Design review of a minibinder against an HTH hxlR-type protein

The target was an HTH hxlR-type domain-containing protein from Bacillales.

Target sequence: MARFSYQDESVSEETQQEICPLTVTQNAIAGRWKIVILWHLSKNEIIRFNELLRMLPGISKGILTRQLRELEEDELVHREVYKVVPPKVEYSLTEQGKKFIPVLKAMQVWGKDLLNKKIEIYEKHKD

Starting binder sequence: MESFYEFLARFGEYMERNGLSMDPDVTYTDSDGNTYTADQLLDSLYDAYLAMGDDFDFDDYEQ

This is the structural model for those sequences.
Amino acid sequence: MARFSYQDESVSEETQQEICPLTVTQNAIAGRWKIVILWHLSKNEIIRFNELLRMLPGISKGILTRQLRELEEDELVHREVYKVVPPKVEYSLTEQGKKFIPVLKAMQVWGKDLLNKKIEIYEKHKD
Amino acid sequence: MESFYEFLARFGEYMERNGLSMDPDVTYTDSDGNTYTADQLLDSLYDAYLAMGDDFDFDDYEQ
Repeated sequence: MARFSYQDESVSEETQQEICPLTVTQNAIAGRWKIVILWHLSKNEIIRFNELLRMLPGISKGILTRQLRELEEDELVHREVYKVVPPKVEYSLTEQGKKFIPVLKAMQVWGKDLLNKKIEIYEKHKD
Repeated sequence: MESFYEFLARFGEYMERNGLSMDPDVTYTDSDGNTYTADQLLDSLYDAYLAMGDDFDFDDYEQ
């Protein structure tokens, strides 16, 4: 999914138009996996690439790489590479990424209510 | 970004330079005392390559 981006002269023209803050938020976390990636990083301070991969069933290495790079470009995630053998690649939230944590908690509460509603519907149709 | 097969060719050269074996019974020890096989090293190097892109260099991981 496309990131929200600016060009020097294009930014001047786009800045003359009001930018919706929710569109900025949507562009920063767009995609299937970014919210869940940020959630895991909020719970585990520092996570290695393969640890994240195991936490996200169904994601491919290529997709995870792209999602993390986009989050890094948006300055929500920090990547640290240790040039040792075997190499270590670690991910963490930036200070800006940490400011999103209250939003993640609200989304989790909302999602839990939705899950409970789906369970109720399923149990009605089971019998 | 290069394909995994192109990366494997570079890894093969790396293995020869560093005297590594893909035999799963042959293990190596990192600086923290943890053991690993050449297959695990390959996986770790590929993960670093995916993360670093053009900044990745096998020379940084010579043994």

All structures and outcomes described here were computed predictions, and none was confirmed by experiment.

The first trial put alanine in place of Tyr36, in the binder's second strand, and the modelled interface deteriorated sharply relative to the starting design. Tyrosine had rested against the target's Pro86, whereas the alanine variant could not be placed reliably on the target. Either that contact or the side chain's support for the binder's fold may have mattered.

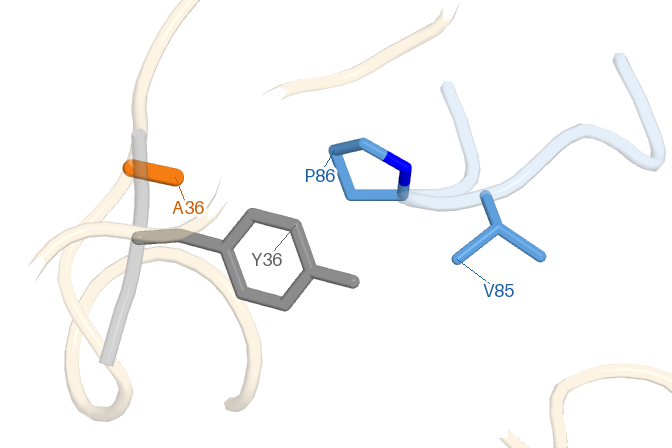
Alanine in place of binder Tyr36 near target Val85 and Pro86, with the old side chain gray, the new one orange and target residues blue. Dashes in these pictures mark polar contacts in a single prediction; the description keeps to bonds found in a majority of the models.

Tryptophan in place of Leu50, in the binder's second helix, was favored by the calculation and carried forward. Leucine had touched target Thr65 and made a backbone hydrogen bond to Arg69. Tryptophan lay against target Phe49, Lys61 and Gly62, with a backbone hydrogen bond to Thr65, while binder Tyr46 also reached the lysine. The broad indole ring probably covered this surface better, helped by the space glycine leaves open.

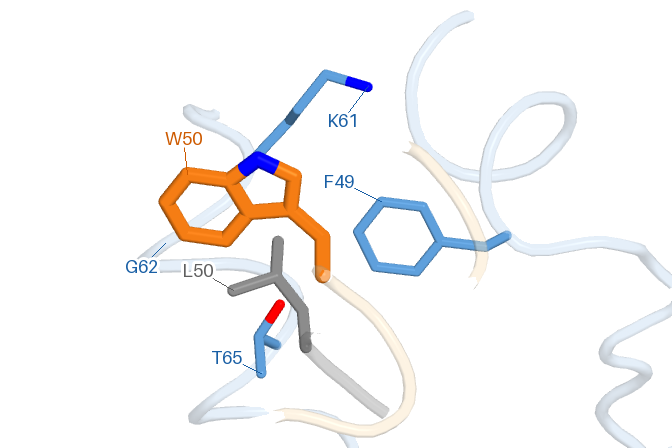
Tryptophan in place of binder Leu50, with target Phe49, Lys61, Gly62 and Thr65.

Phenylalanine in place of Leu45, in the same helix, improved the modelled interface and was also kept. Both residues met target Pro87, but an aromatic face may suit the proline ring better. Elsewhere, binder Met52, Asp55 and Tyr61 gained contacts with target Val89, Arg79 and Val84, respectively, while binder Leu41, Ser44 and Tyr46 gave up contacts, so the benefit may partly reflect a shift in seating.

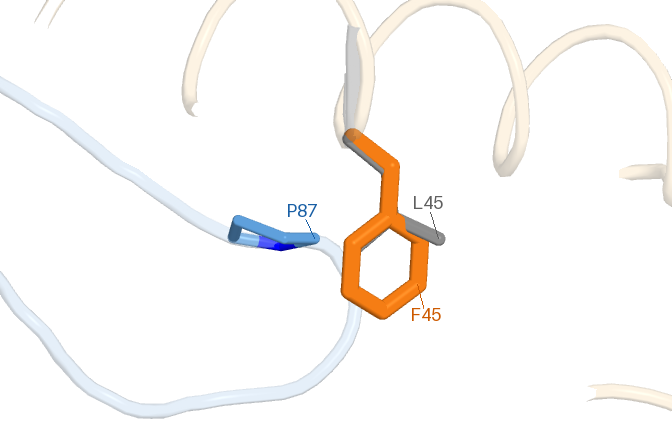
Phenylalanine in place of binder Leu45, beside target Pro87.

Returning to leucine in place of the binder's Trp50 was predicted to weaken binding relative to the best design so far. Leucine reached only target Lys61, giving up Phe49, Gly62 and the hydrogen bond to Thr65, and neighboring binder Ala51 also lost its contact with the target's Phe49. This supported the value of a broad ring here, and tryptophan stayed.

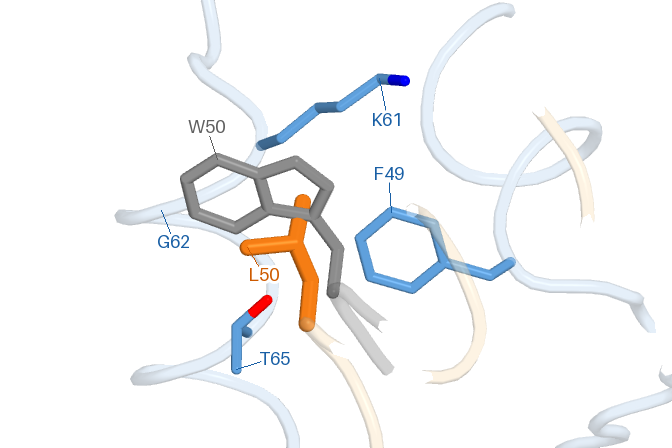
Leucine in place of binder Trp50, with target Phe49, Lys61, Gly62 and Thr65.

With tryptophan in place of the binder's Phe45, the modelled interface deteriorated. The larger ring touched target Pro86 as well as Pro87, but binder Asp47 lost its salt bridge to target Lys61, and binder Ala51 its backbone hydrogen bond to target Arg79. Other new contacts did not compensate. The extra bulk may have displaced the helix, and phenylalanine was retained.

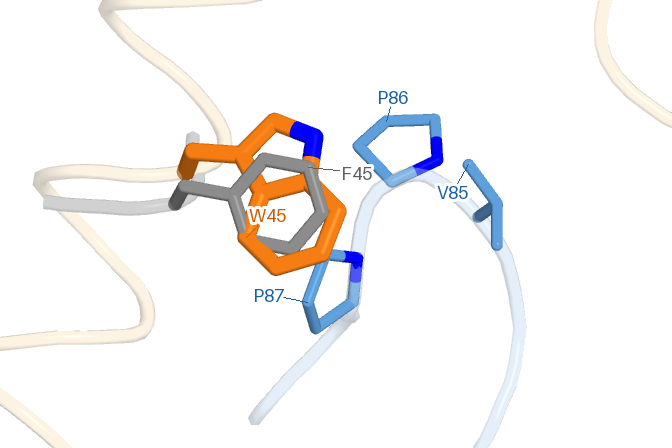
Tryptophan in place of binder Phe45, with target Val85, Pro86 and Pro87.

The next trial combined leucine in place of Phe45, valine in place of Ala48 and leucine in place of Trp50 in the binder, and was strongly disfavored by the calculation. No dependable bound arrangement emerged. The leucines restored starting residues, so this variant differed from the starting design only by Val48. Alanine there had sat against target Pro87, and a branched side chain may have crowded that spot or strained the helix, compounding the loss of both aromatic rings.

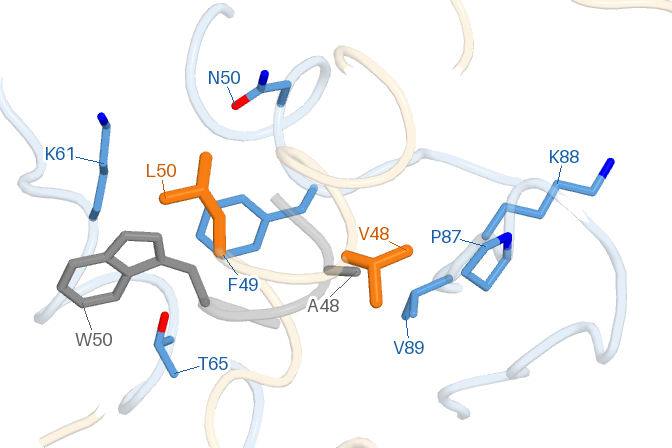
Leucine in place of binder Trp50 and valine in place of Ala48, near target Phe49, Lys61, Thr65, Pro87 and Val89.

Valine in place of the binder's Tyr36 left predicted binding about the same and was not adopted. Valine made no consistent target contact, although binder Asp30 now touched target Pro86 and binder Asp32 paired with target Lys88. Tyrosine's own contact with the proline thus seemed dispensable. Valine and tyrosine both suit strands better than alanine does, so support for the fold could explain the results at this position.

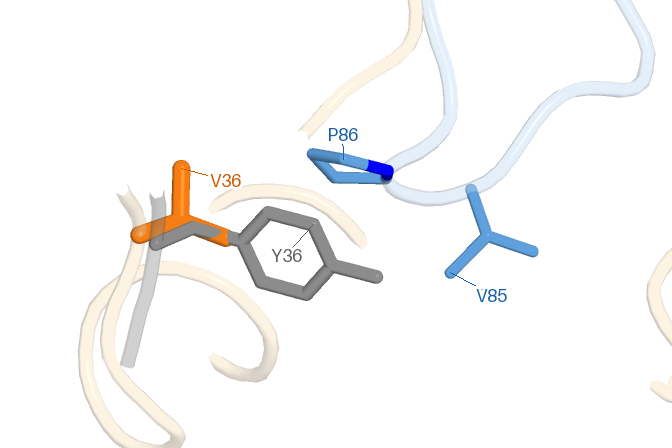
Valine in place of binder Tyr36, near target Val85 and Pro86.

Glutamate in place of Ala51, in the binder's second helix, was predicted to weaken binding greatly. It preserved alanine's contacts with target Phe49, Val89 and Arg79 and added a hydrogen bond to Tyr91. However, binder Trp50 lost its hold on target Phe49 and Thr65. Fitting a longer, charged side chain into this largely nonpolar spot probably cost more than the new bond returned.

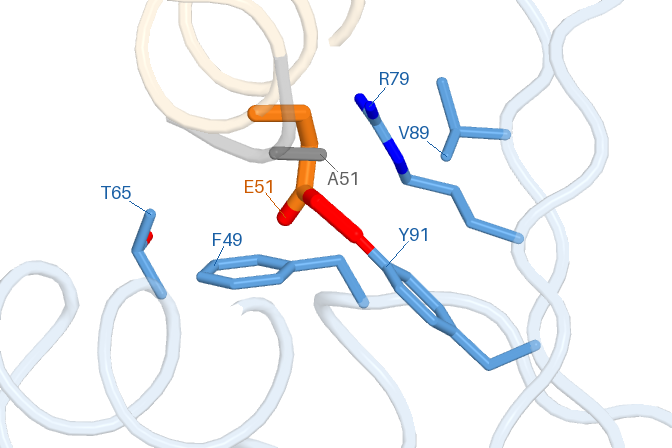
Glutamate in place of binder Ala51, with target Phe49, Thr65, Arg79, Val89 and Tyr91.

The calculation was essentially indifferent to phenylalanine in place of Tyr61, in the binder's terminal loop, and tyrosine stayed. Phenylalanine still met target Lys83 and Pro87, though no longer Val84 or Val85, and the salt bridge from binder Asp47 to target Lys61 disappeared. The tyrosine hydroxyl appeared to contribute little when the ring remained.

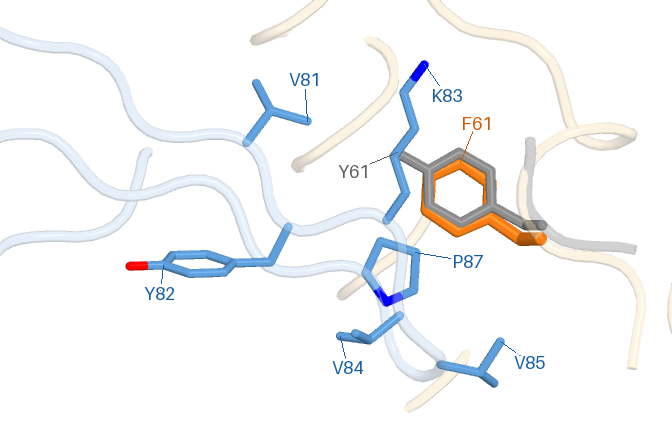
Phenylalanine in place of binder Tyr61, near target Lys83, Val84, Val85 and Pro87.

Aspartate in place of the binder's Trp50 was disfavored by the calculation. It formed a salt bridge with target Lys61 and kept contact with Phe49 and Thr65, but no longer reached Gly62, while binder Ala51 lost target Phe49. The charge pair apparently could not replace the coverage of the indole ring.

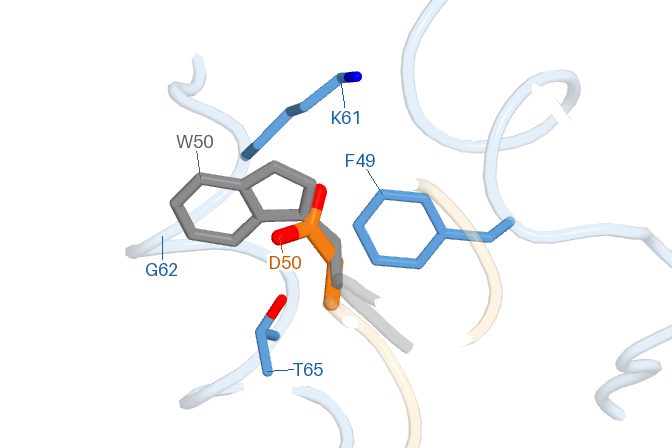
Aspartate in place of binder Trp50, with target Phe49, Lys61, Gly62 and Thr65.

Putting phenylalanine in place of Asp55, in the loop after the binder's second helix, made the modelled interface deteriorate. Aspartate had formed a salt bridge with target Arg79, and phenylalanine found no lasting partner. With no contact changes elsewhere, loss of that charge pair was the likeliest cause.

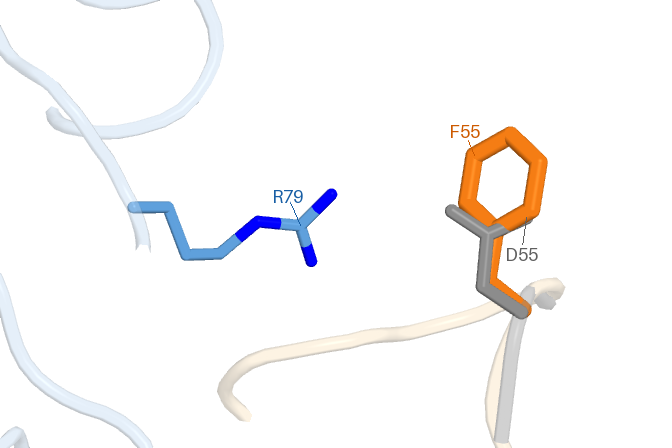
Phenylalanine in place of binder Asp55, near target Arg79.

Alanine in place of the binder's Trp50 was predicted to weaken binding severely. It only grazed target Thr65, abandoning tryptophan's contacts with Phe49, Lys61 and Gly62. Farther along, binder Met52 lost target Val89 and binder Asp55 lost target Arg79, suggesting that the large ring also helped position the rest of the interface.

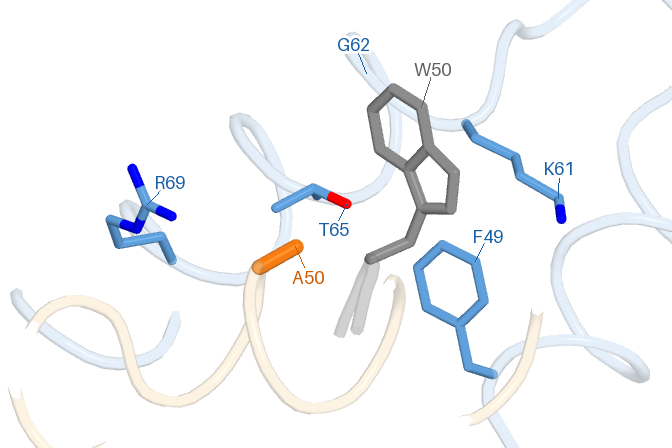
Alanine in place of binder Trp50, with target Phe49, Lys61, Gly62, Thr65 and Arg69.

When the binder received histidine in place of Phe45, arginine in place of Asp47 and leucine in place of Tyr61, the modelled interface deteriorated sharply. The prediction gave no trustworthy placement. Both replaced rings had touched target Pro87, and the aspartate had bonded to target Asn50 and Lys61. Poorer packing at the proline and repulsion between arginine and lysine were both plausible, but the effects could not be separated.

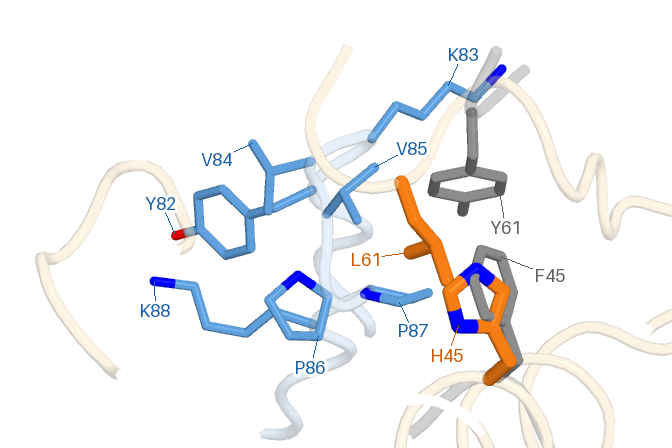
Leucine in place of binder Tyr61 and histidine in place of Phe45, laid onto the earlier design's pose beside target Tyr82 through Lys88.

A binder with leucine in place of Trp50, glutamate in place of Met52 and alanine in place of Asp60 was heavily disfavored by the calculation. Leucine merely brushed target Thr65. Glutamate kept methionine's contact with target Val81 and paired with Lys83, but lost Val89 and the backbone hydrogen bond to Arg69. Alanine gave up aspartate's salt bridge to target Lys83, and binder Asp55 parted from target Arg79. Leucine at position 50 had already been unfavorable alone; the other substitutions probably added to the damage, in unknown shares.

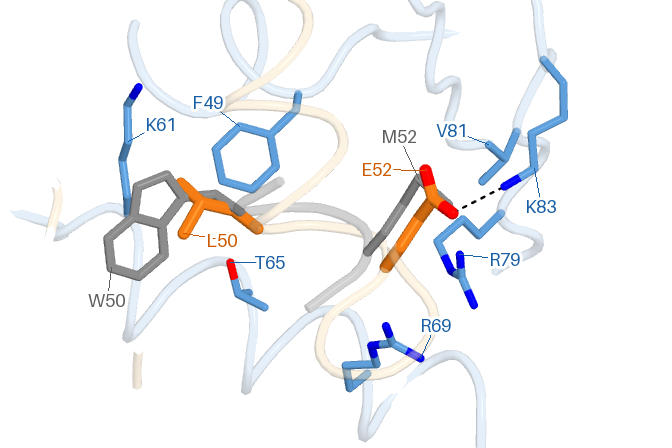
Glutamate in place of binder Met52 and leucine in place of Trp50, near target Phe49, Thr65, Arg69, Val81 and Lys83.

Alanine in place of Asp30, methionine in place of Asp47 and leucine in place of Met52 were together predicted to strengthen binding, and this binder became the best design so far. Position 30, in its first strand, only skimmed target Val85 and Pro86 before and after. Methionine traded aspartate's hydrogen bond and salt bridge for packing against target Phe49, Asn50 and Lys61. Leucine retained the contacts with target Arg69, Val81 and Val89 and added Arg79, while binder Phe45 gained target Val85. Broader nonpolar contact may explain the gain, though no single substitution could be credited.

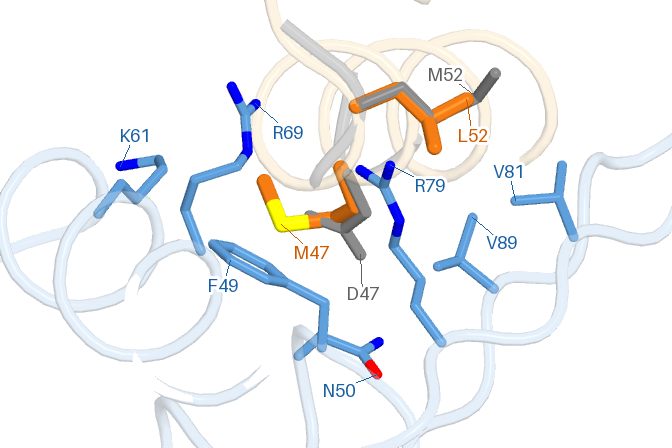
Leucine in place of binder Met52 and methionine in place of Asp47, near target Phe49, Asn50, Lys61, Arg79, Val81 and Val89.

On this new background, aspartate in place of the binder's Trp50 caused a large deterioration of the modelled interface. Aspartate made only glancing contact with target Thr65, with none of tryptophan's packing and no salt bridge, and binder Met47 lost target Lys61. The penalty exceeded that of the same substitution earlier, suggesting that its cost depended on the surrounding residues.

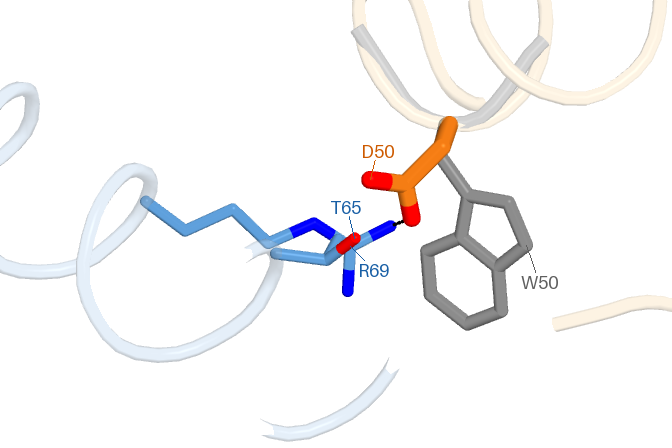
Aspartate in place of binder Trp50 near target Thr65 and Arg69, with the old binder laid onto the new pose.

The best design overall carried Ala30, Phe45, Met47, Trp50 and Leu52. The calculation favored it greatly over the starting design, and its interface was predicted with confidence.

Final binder sequence: MESFYEFLARFGEYMERNGLSMDPDVTYTASDGNTYTADQLLDSFYMAYWALGDDFDFDDYEQ

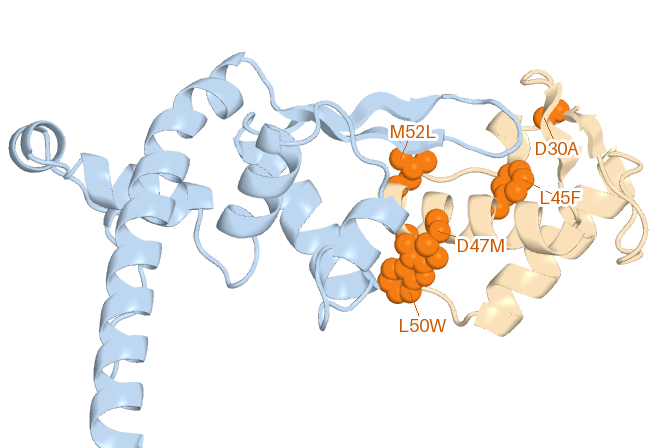
The whole final complex, with the target pale blue, the binder pale orange and side chains that differ from the start as orange spheres.

The predictions favored an interface carried by the binder's second helix. The clearest preference was for tryptophan at position 50, against target Phe49, Lys61 and Gly62, where leucine, aspartate and alanine all fared worse. At binder position 45, phenylalanine suited target Pro87 better than leucine or the bulkier tryptophan. Alanine was preferred to glutamate at position 51 and, on less direct evidence, to valine at position 48. Nonpolar Met47 and Leu52 in the binder were favored as part of a group with Ala30.

Outside that helix, the predictions favored an acidic residue at binder position 55 facing target Arg79, and accepted tyrosine or phenylalanine at position 61 and tyrosine or valine at position 36. Binder Asp60 paired with target Lys83 but was never tested alone. The changes to avoid in the binder, by these predictions, were shrinking Trp50, enlarging Phe45, crowding the helix alanines with bulk or charge, removing the acid at position 55 and trimming position 36 to alanine.